Client: My target is a rhodanese domain-containing protein from Halobacteria. The site spans a largely acidic helical surface and a neighbouring strand.

Target sequence: MTLTVEPPESPDITNRGLPRALEPADSLEGTSDLRREELEGILRDGAWSEAFNEWAEYTDLDEAEYERIRDAGLFHELDFYWDPLEARLRFEVPTLPSALAEQTDLASKATTELTDLGHIVVERLEDGYVDWGEEGDSGDTWSEETFESG

Starting nanobody: EVQLVESGGGLVQAGGSLRLFCAASGFDFGNSIMAWLRQAPGKRREWVAYILPKGRARYADSVRDRFTISRDNAKNTVSLQMNSLKPEDTAIYFCAAGPFSPYFSGSRNLNYDHWGQGTQVTVSS

Backbone model:
């Protein structure tokens, strides 16, 4: 199904806490740079709209379902960050509010669709905006010989 | 018991086509990321394509526009249509499954939980 809507505002990710996927002990090493400010700028500069529009071409949500998910703030609350331990981009889908969670069918759709969008955003960031060899990261993280000596 | 069984490999001339199949059982296929990876002689295993539960697909640059991954969640199968085959596509092709999680990236280097035994594809010039 093709959903014909304007992309919502890009997520505000710079004010997030520690991602649930990272262990609390990792934050004791001081300020791990999750690169959220850089990613937020990239998302605003076009990556979010491109990913959202691609996602909208294939979503199973109808307009009413989309509006309920949007109005719950769930697109705005998606999180994107650089995982410094694994040297890759990741995302997190927000916890669904209880009013949406109690509607089992819509809650399942929301989780699936937001997870799908998270994957699309990360892939677009990796394909066109973030380079593994860019100034903010080492360019040779893929070499097994180099990394095994570490 | 989890099983991923690949089929459809074989010998084909350059420029030809081949369709691979993977039959899956023993896990929640409809809520899994499915993927094809390949390993040519003397090379690292490389990601070819993955497909999300709803059918969105991503492809390595080397196969974009020539290969199409698809899935049938009712039959628990995933397939890879390979067109315009080149000798450099010669490899063992593996079906793999990984978690579809709100905490994972769509990266080609996902930690796939389940792997098939592989099927040989040989492209002659």

Consultant: Every structure and binding effect we discuss is computed, and none is measured. Numbering runs sequentially along each chain, with no antibody scheme. At the start, the binder's CDR2 sets K54, R56 and R58 against target acids, while CDR3 lays F100 on a helix and reaches toward the strand. We compare each candidate with the working design, the best one so far.

Client: Does the candidate with L52K, F100Y and P102R retain less affinity than the starting design?

Consultant: Yes, far less is predicted, so the start stays. Binder F100 originally rests on target T112, T115, D116 and H119, P102 makes a backbone hydrogen bond with target V93, and L52 grazes the helix. The candidate has no reliable pose, and no single substitution can be blamed.

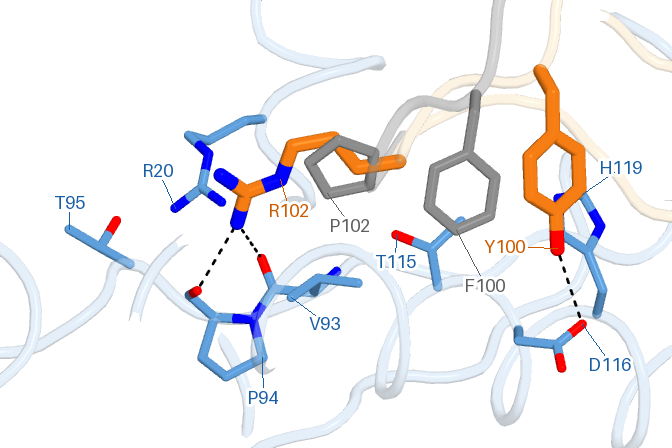
P102R and F100Y are shown with old side chains in gray, new ones in orange and target residues, including V93, T115, D116 and H119, in blue. Each close-up shows one of several predicted models, with close polar atoms joined by dashes; the text goes by what most predictions agree on, which may be fewer bonds.

Client: True or false: the F104D candidate binds less tightly than the working design.

Consultant: False; it is predicted to bind more tightly and is carried forward. In CDR3, the phenylalanine only brushes target R90, F91 and H119. Aspartate forms a salt bridge with target R88, plausibly replacing an underused hydrophobic ring with a useful charge pair.

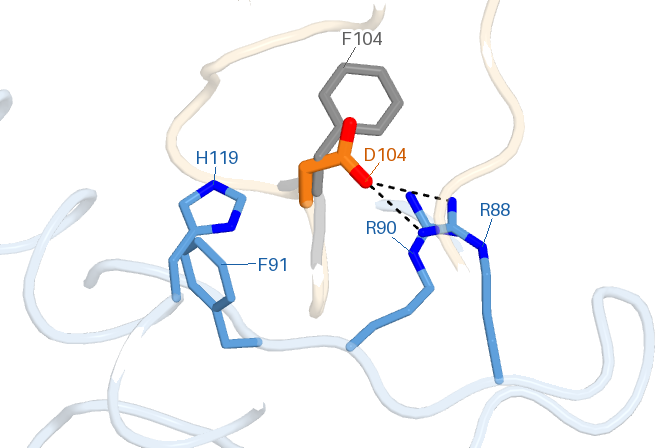
F104D is shown beside target R88, R90, F91 and H119.

Client: Would R56Y, S107G and N109V together leave binding unaffected?

Consultant: No, predicted binding rises, and all three are kept. Binder position 56 gives up salt bridges to target E54 and E123, and its new ring lies against target E54, Y58 and I120. In CDR3, the G107 backbone hydrogen-bonds to target E123, position 109 stays peripheral, and Y103 loses target R20. Broader packing may help, but the credit cannot be divided.

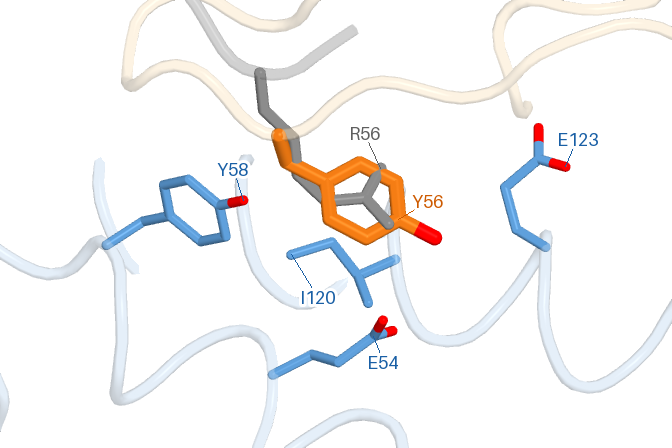
R56Y is shown with target E54, Y58, I120 and E123.

Client: Were the binder to carry L110G, how would it fare?

Consultant: It is predicted to do worse, so leucine stays. Neither residue at this CDR3 position holds a steady target contact, so direct contacts don't explain the loss. The pose shifts, perhaps because glycine changes how the loop sits.

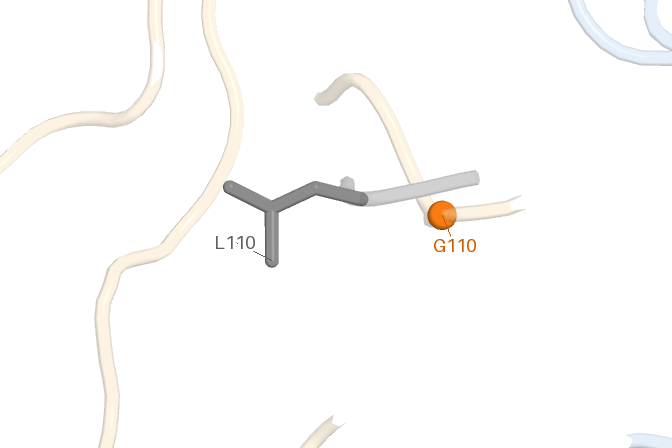
L110G is shown with no target residue near enough to draw.

Client: Is the candidate with K54F, Y56L and S105L an improvement?

Consultant: No, it is a large predicted step backward, with no dependable pose, and is dropped. It removes binder K54's salt bridges to target D60 and E113, the Y56 ring, and the S105 hydroxyl that bonds to target R88. Hydrophobic side chains cannot replace those polar links, though any of the three substitutions could be responsible.

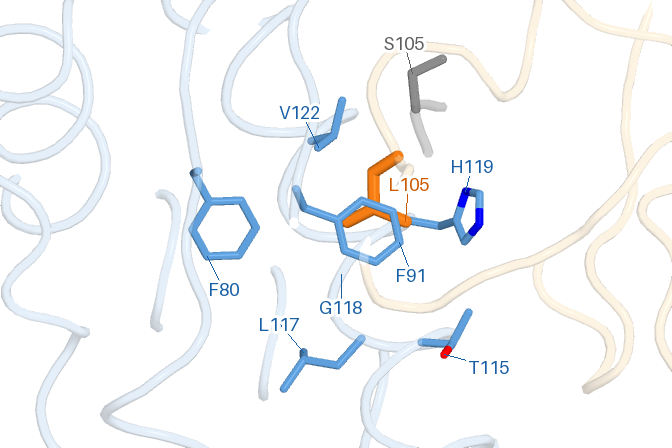
S105L is laid onto the working design's pose near target F91, T115, H119 and V122.

Client: Does the Y56N candidate retain less affinity than the working design?

Consultant: Yes, far less by prediction, so tyrosine stays. Its ring covers target E54, Y58 and I120, whereas the asparagine candidate finds no convincing placement. A short, polar amide probably cannot cover that partly hydrophobic patch.

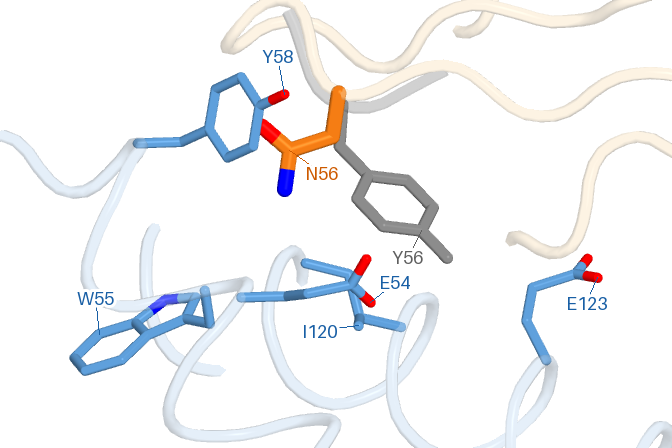
Y56N is overlaid on the working design's pose beside target E54, Y58 and I120.

Client: True or false: combining G107K, L110G and N111D makes binding less tight.

Consultant: False; modelled binding is tighter, and this becomes the working design. Binder K107 trades a backbone hydrogen bond for salt bridges to target E123 and E126. Position 111, previously unengaged, now bridges to target R88. The pose shifts, binder D104 loses its own bridge to that arginine, and P102 moves from target V93 to F91. Since L110G alone is unfavorable, the new charge pairs may outweigh its cost, or glycine may suit this rearranged loop.

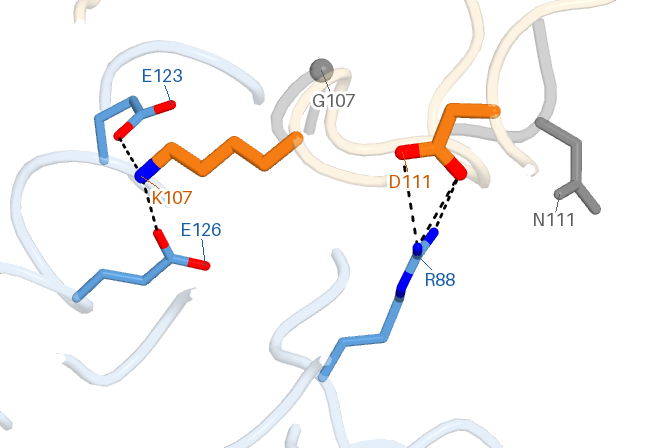
G107K and N111D are shown with target R88, E123 and E126, the old binder laid onto the new pose.

Client: Is it true that Y56L, R108Y and D111I would leave binding unaffected?

Consultant: No, computed binding drops, and none is kept. Binder L56 still meets target Y58 and I120 but misses E54 and E123. Binder Y108 rests on target R88 without arginine's bonds to target E86 and A87, and I111 forfeits the salt bridge to target R88. Lost polar contacts are a plausible shared cause.

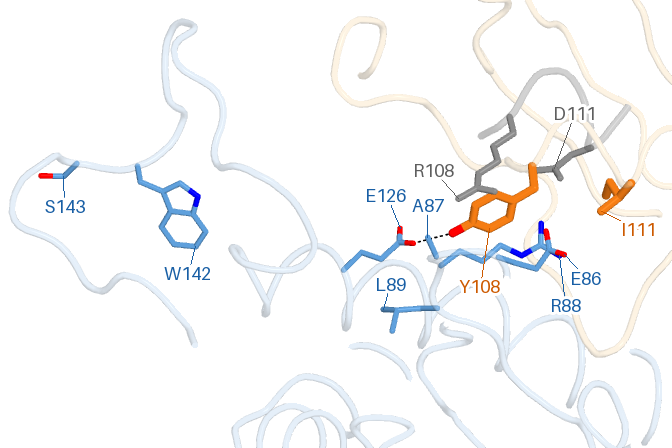
R108Y and D111I are shown near target E86, A87 and R88.

Client: How would the binder fare with Y56H and P102G?

Consultant: Worse, the predictions say, so the working design stands. Binder H56 hydrogen-bonds to target E54 and E123 but loses the packing on target Y58. Binder G102 meets target F91 through a backbone hydrogen bond in place of proline's packing. The new bonds may not repay a smaller ring and a looser loop.

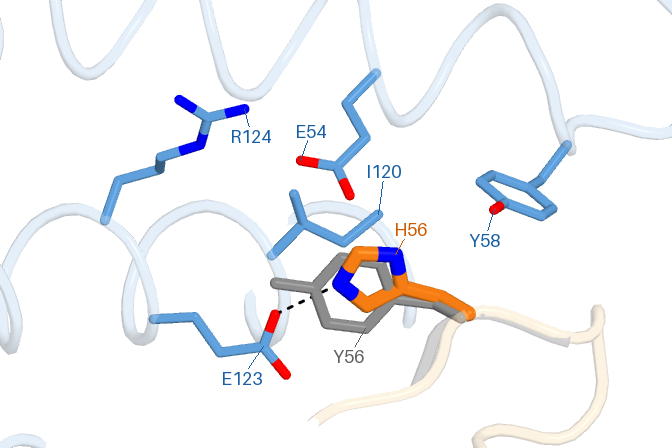
Y56H is shown among target E54, Y58, I120 and E123.

Client: Is R58K an improvement?

Consultant: No, it is predicted to be on par, and arginine stays. Although the pose shifts, lysine at this CDR2 position keeps the salt bridges to target E123 and D127. Either long, positive side chain appears to serve.

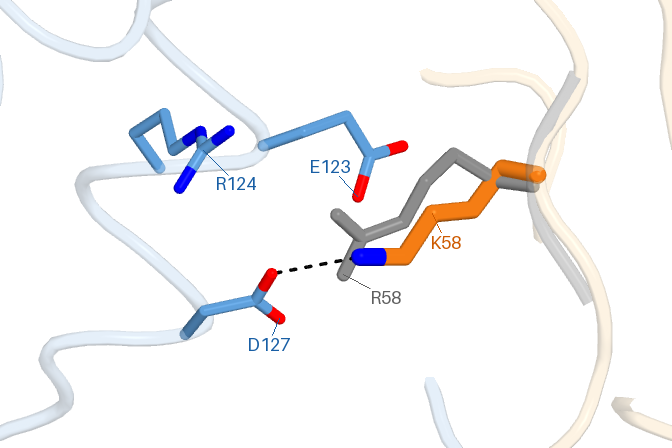
R58K is shown beside target E123, R124 and D127.

Client: Does the candidate with Y56R, P102G and D111N retain less affinity?

Consultant: Yes, much less is expected, and it is set aside. Binder R56 makes salt bridges to target E54 and E123, and G102 bonds to the backbone of target F91, but N111 offers target R88 only a hydrogen bond. In the shifted pose, binder F100 loses target D116 and H119, and R58 loses target D127. Disruption elsewhere may outweigh the added charge pairs.

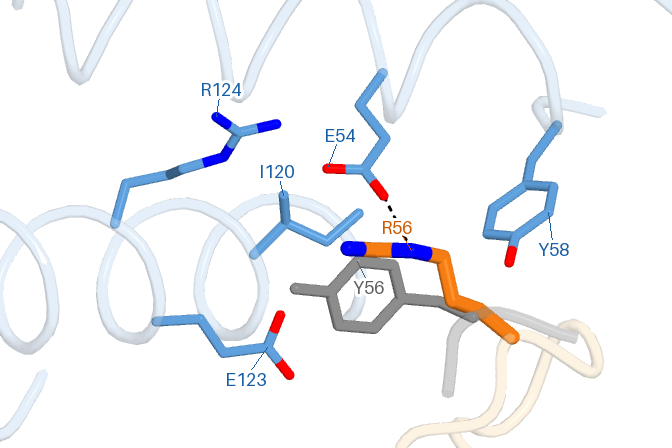
Y56R is shown with target E54, Y58, I120 and E123.

Client: True or false: Y103L, K107R and R108K together weaken binding.

Consultant: False; predicted binding is roughly equal, and the working design stays. Binder L103 loses target A21 and R88 but keeps the backbone hydrogen bond to target R90, which needs no particular side chain. Binder R107 still bridges to target E123, while K108 loses target E86 and A87 and touches E144. The pose shifts and seems to absorb these exchanges.

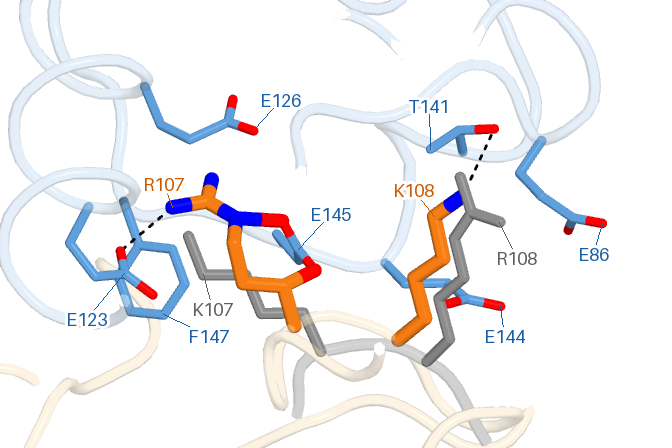
R108K and K107R are shown near target E86, E123, E126 and E144.

Client: Would Y56T leave binding unaffected?

Consultant: No, computed binding falls sharply, so tyrosine is retained. Its packing on target E54, Y58, I120 and E123 gives way to a complex with no trustworthy pose. Threonine also has a hydroxyl, which suggests that the ring's reach and surface are what matter.

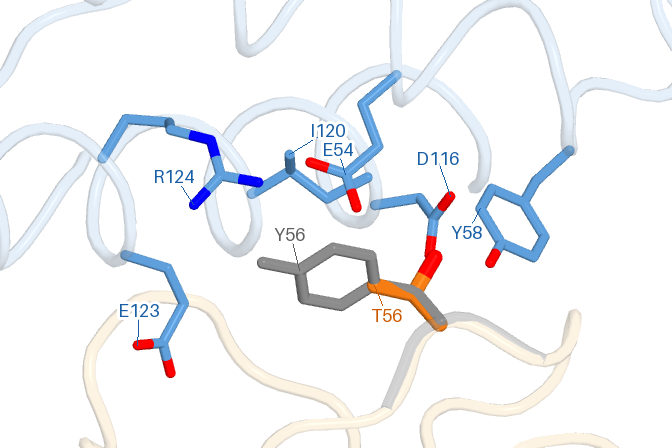
Y56T is laid onto the working design's pose near target E54, Y58, I120 and E123.

Client: Were the binder to carry R58N and F100Y, how would it fare?

Consultant: Far worse in the predictions, and neither is adopted. Binder N58 hydrogen-bonds to target E123 but loses the salt bridges to it and D127. Binder Y100 keeps its helix packing and adds hydrogen bonds to target T112 and D116 as the pose shifts. The lost charge is a reasonable suspect, but burying the new hydroxyl could also be costly.

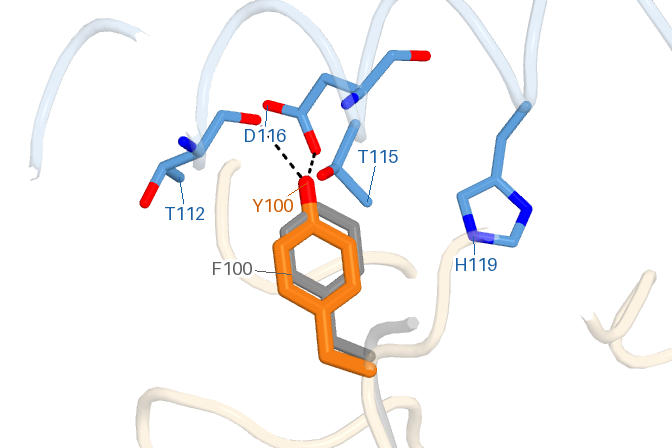
F100Y is shown against target T112, T115, D116 and H119.

Client: Does R108E improve on the working design?

Consultant: No, modelled binding is about level, and arginine stays. Glutamate loses the contacts with target E86, A87 and R88, and binder D111's salt bridge goes too. The contacts don't readily explain this tolerance, though removing a positive charge beside target R88 may offset the losses.

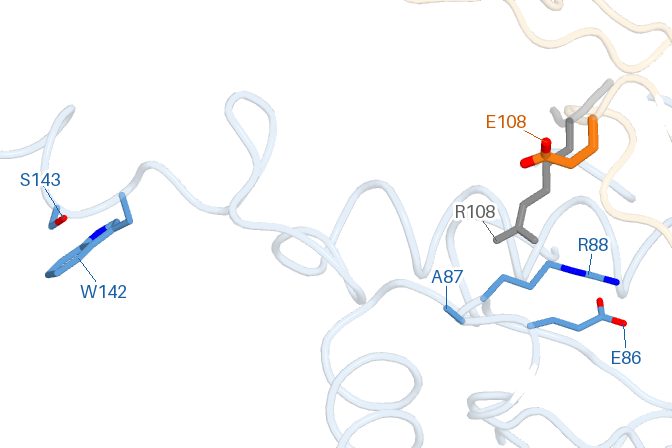
R108E is shown near target E86, A87 and R88.

Client: Does the candidate with S101N and S105E retain less affinity?

Consultant: No, it is predicted to hold more, and both substitutions are carried forward. Binder position 101 keeps its backbone hydrogen bond to target H119. Where binder S105 only skims the target, E105 lies against target V122, though close to the like charges of E123 and E126. The added packing may outweigh that repulsion, but neither substitution is seen alone.

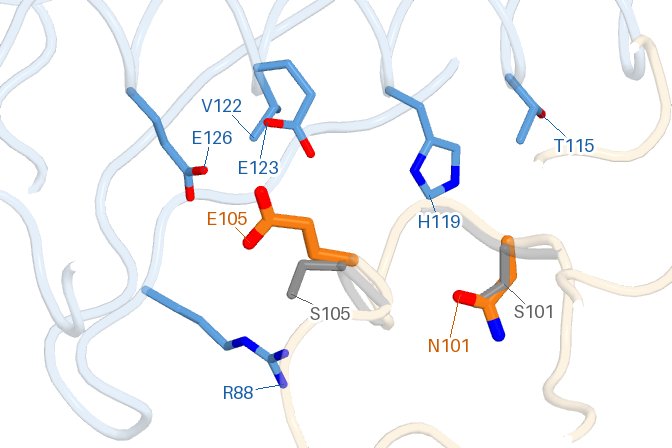
S105E and S101N are shown with target H119, V122, E123 and E126.

Client: True or false: the candidate with I33T and P102S binds less tightly.

Consultant: True, far less tightly by prediction, so it is not kept. In CDR1, either residue at 33 just grazes target H119, and binder S102 touches target F91 as proline does. The contacts leave the drop unexplained; isoleucine or proline may help hold the loops in shape.

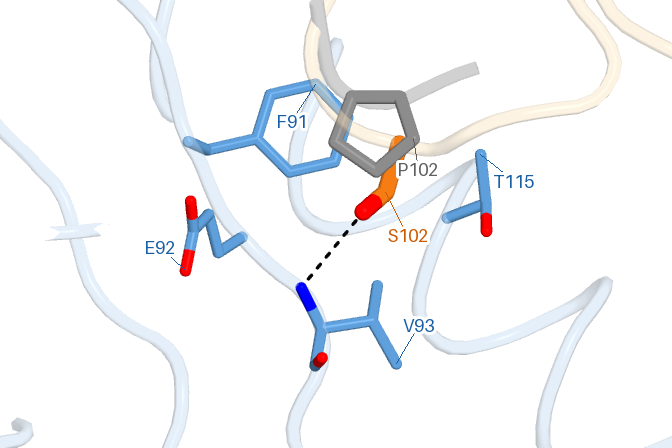
P102S is shown beside target F91, E92, V93 and T115.

Client: Which design comes out best overall?

Consultant: The one carrying R56Y, S101N, F104D, S105E, S107K, N109V, L110G and N111D relative to the start. Its predicted binding is far better, and its interface is modelled with confidence.

Final sequence: EVQLVESGGGLVQAGGSLRLFCAASGFDFGNSIMAWLRQAPGKRREWVAYILPKGYARYADSVRDRFTISRDNAKNTVSLQMNSLKPEDTAIYFCAAGPFNPYDEGKRVGDYDHWGQGTQVTVSS

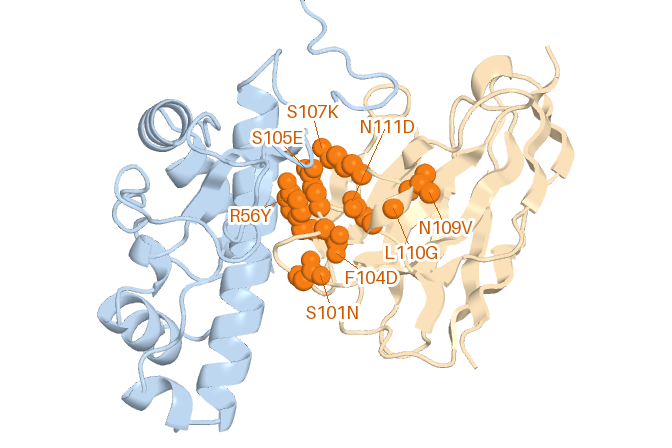
The whole final complex is shown with the target in pale blue, the binder in pale orange and side chains that differ from the start as orange spheres.

Client: So what does this target want from a binder?

Consultant: The predictions favor aromatic packing flanked by matched charges. The clearest case is tyrosine at binder position 56, spread across target E54, Y58, I120 and E123. Long positive side chains at binder 54, 58 and 107 meet the target's acids, with lysine or arginine serving at 58. Target R88 appears to favor an acidic CDR3 partner, supplied here by D111.

Binder F100 covers the helix around target H119, P102 rests on target F91, and E105 reaches target V122, although support for these three comes only from combined substitutions. Binder positions 103 and 108 look more forgiving.

The predictions argue most directly against short polar residues at binder 56. They also disfavor combinations that remove P102 or the charges at 54, 58 or 111, even when new hydrogen bonds appear in exchange.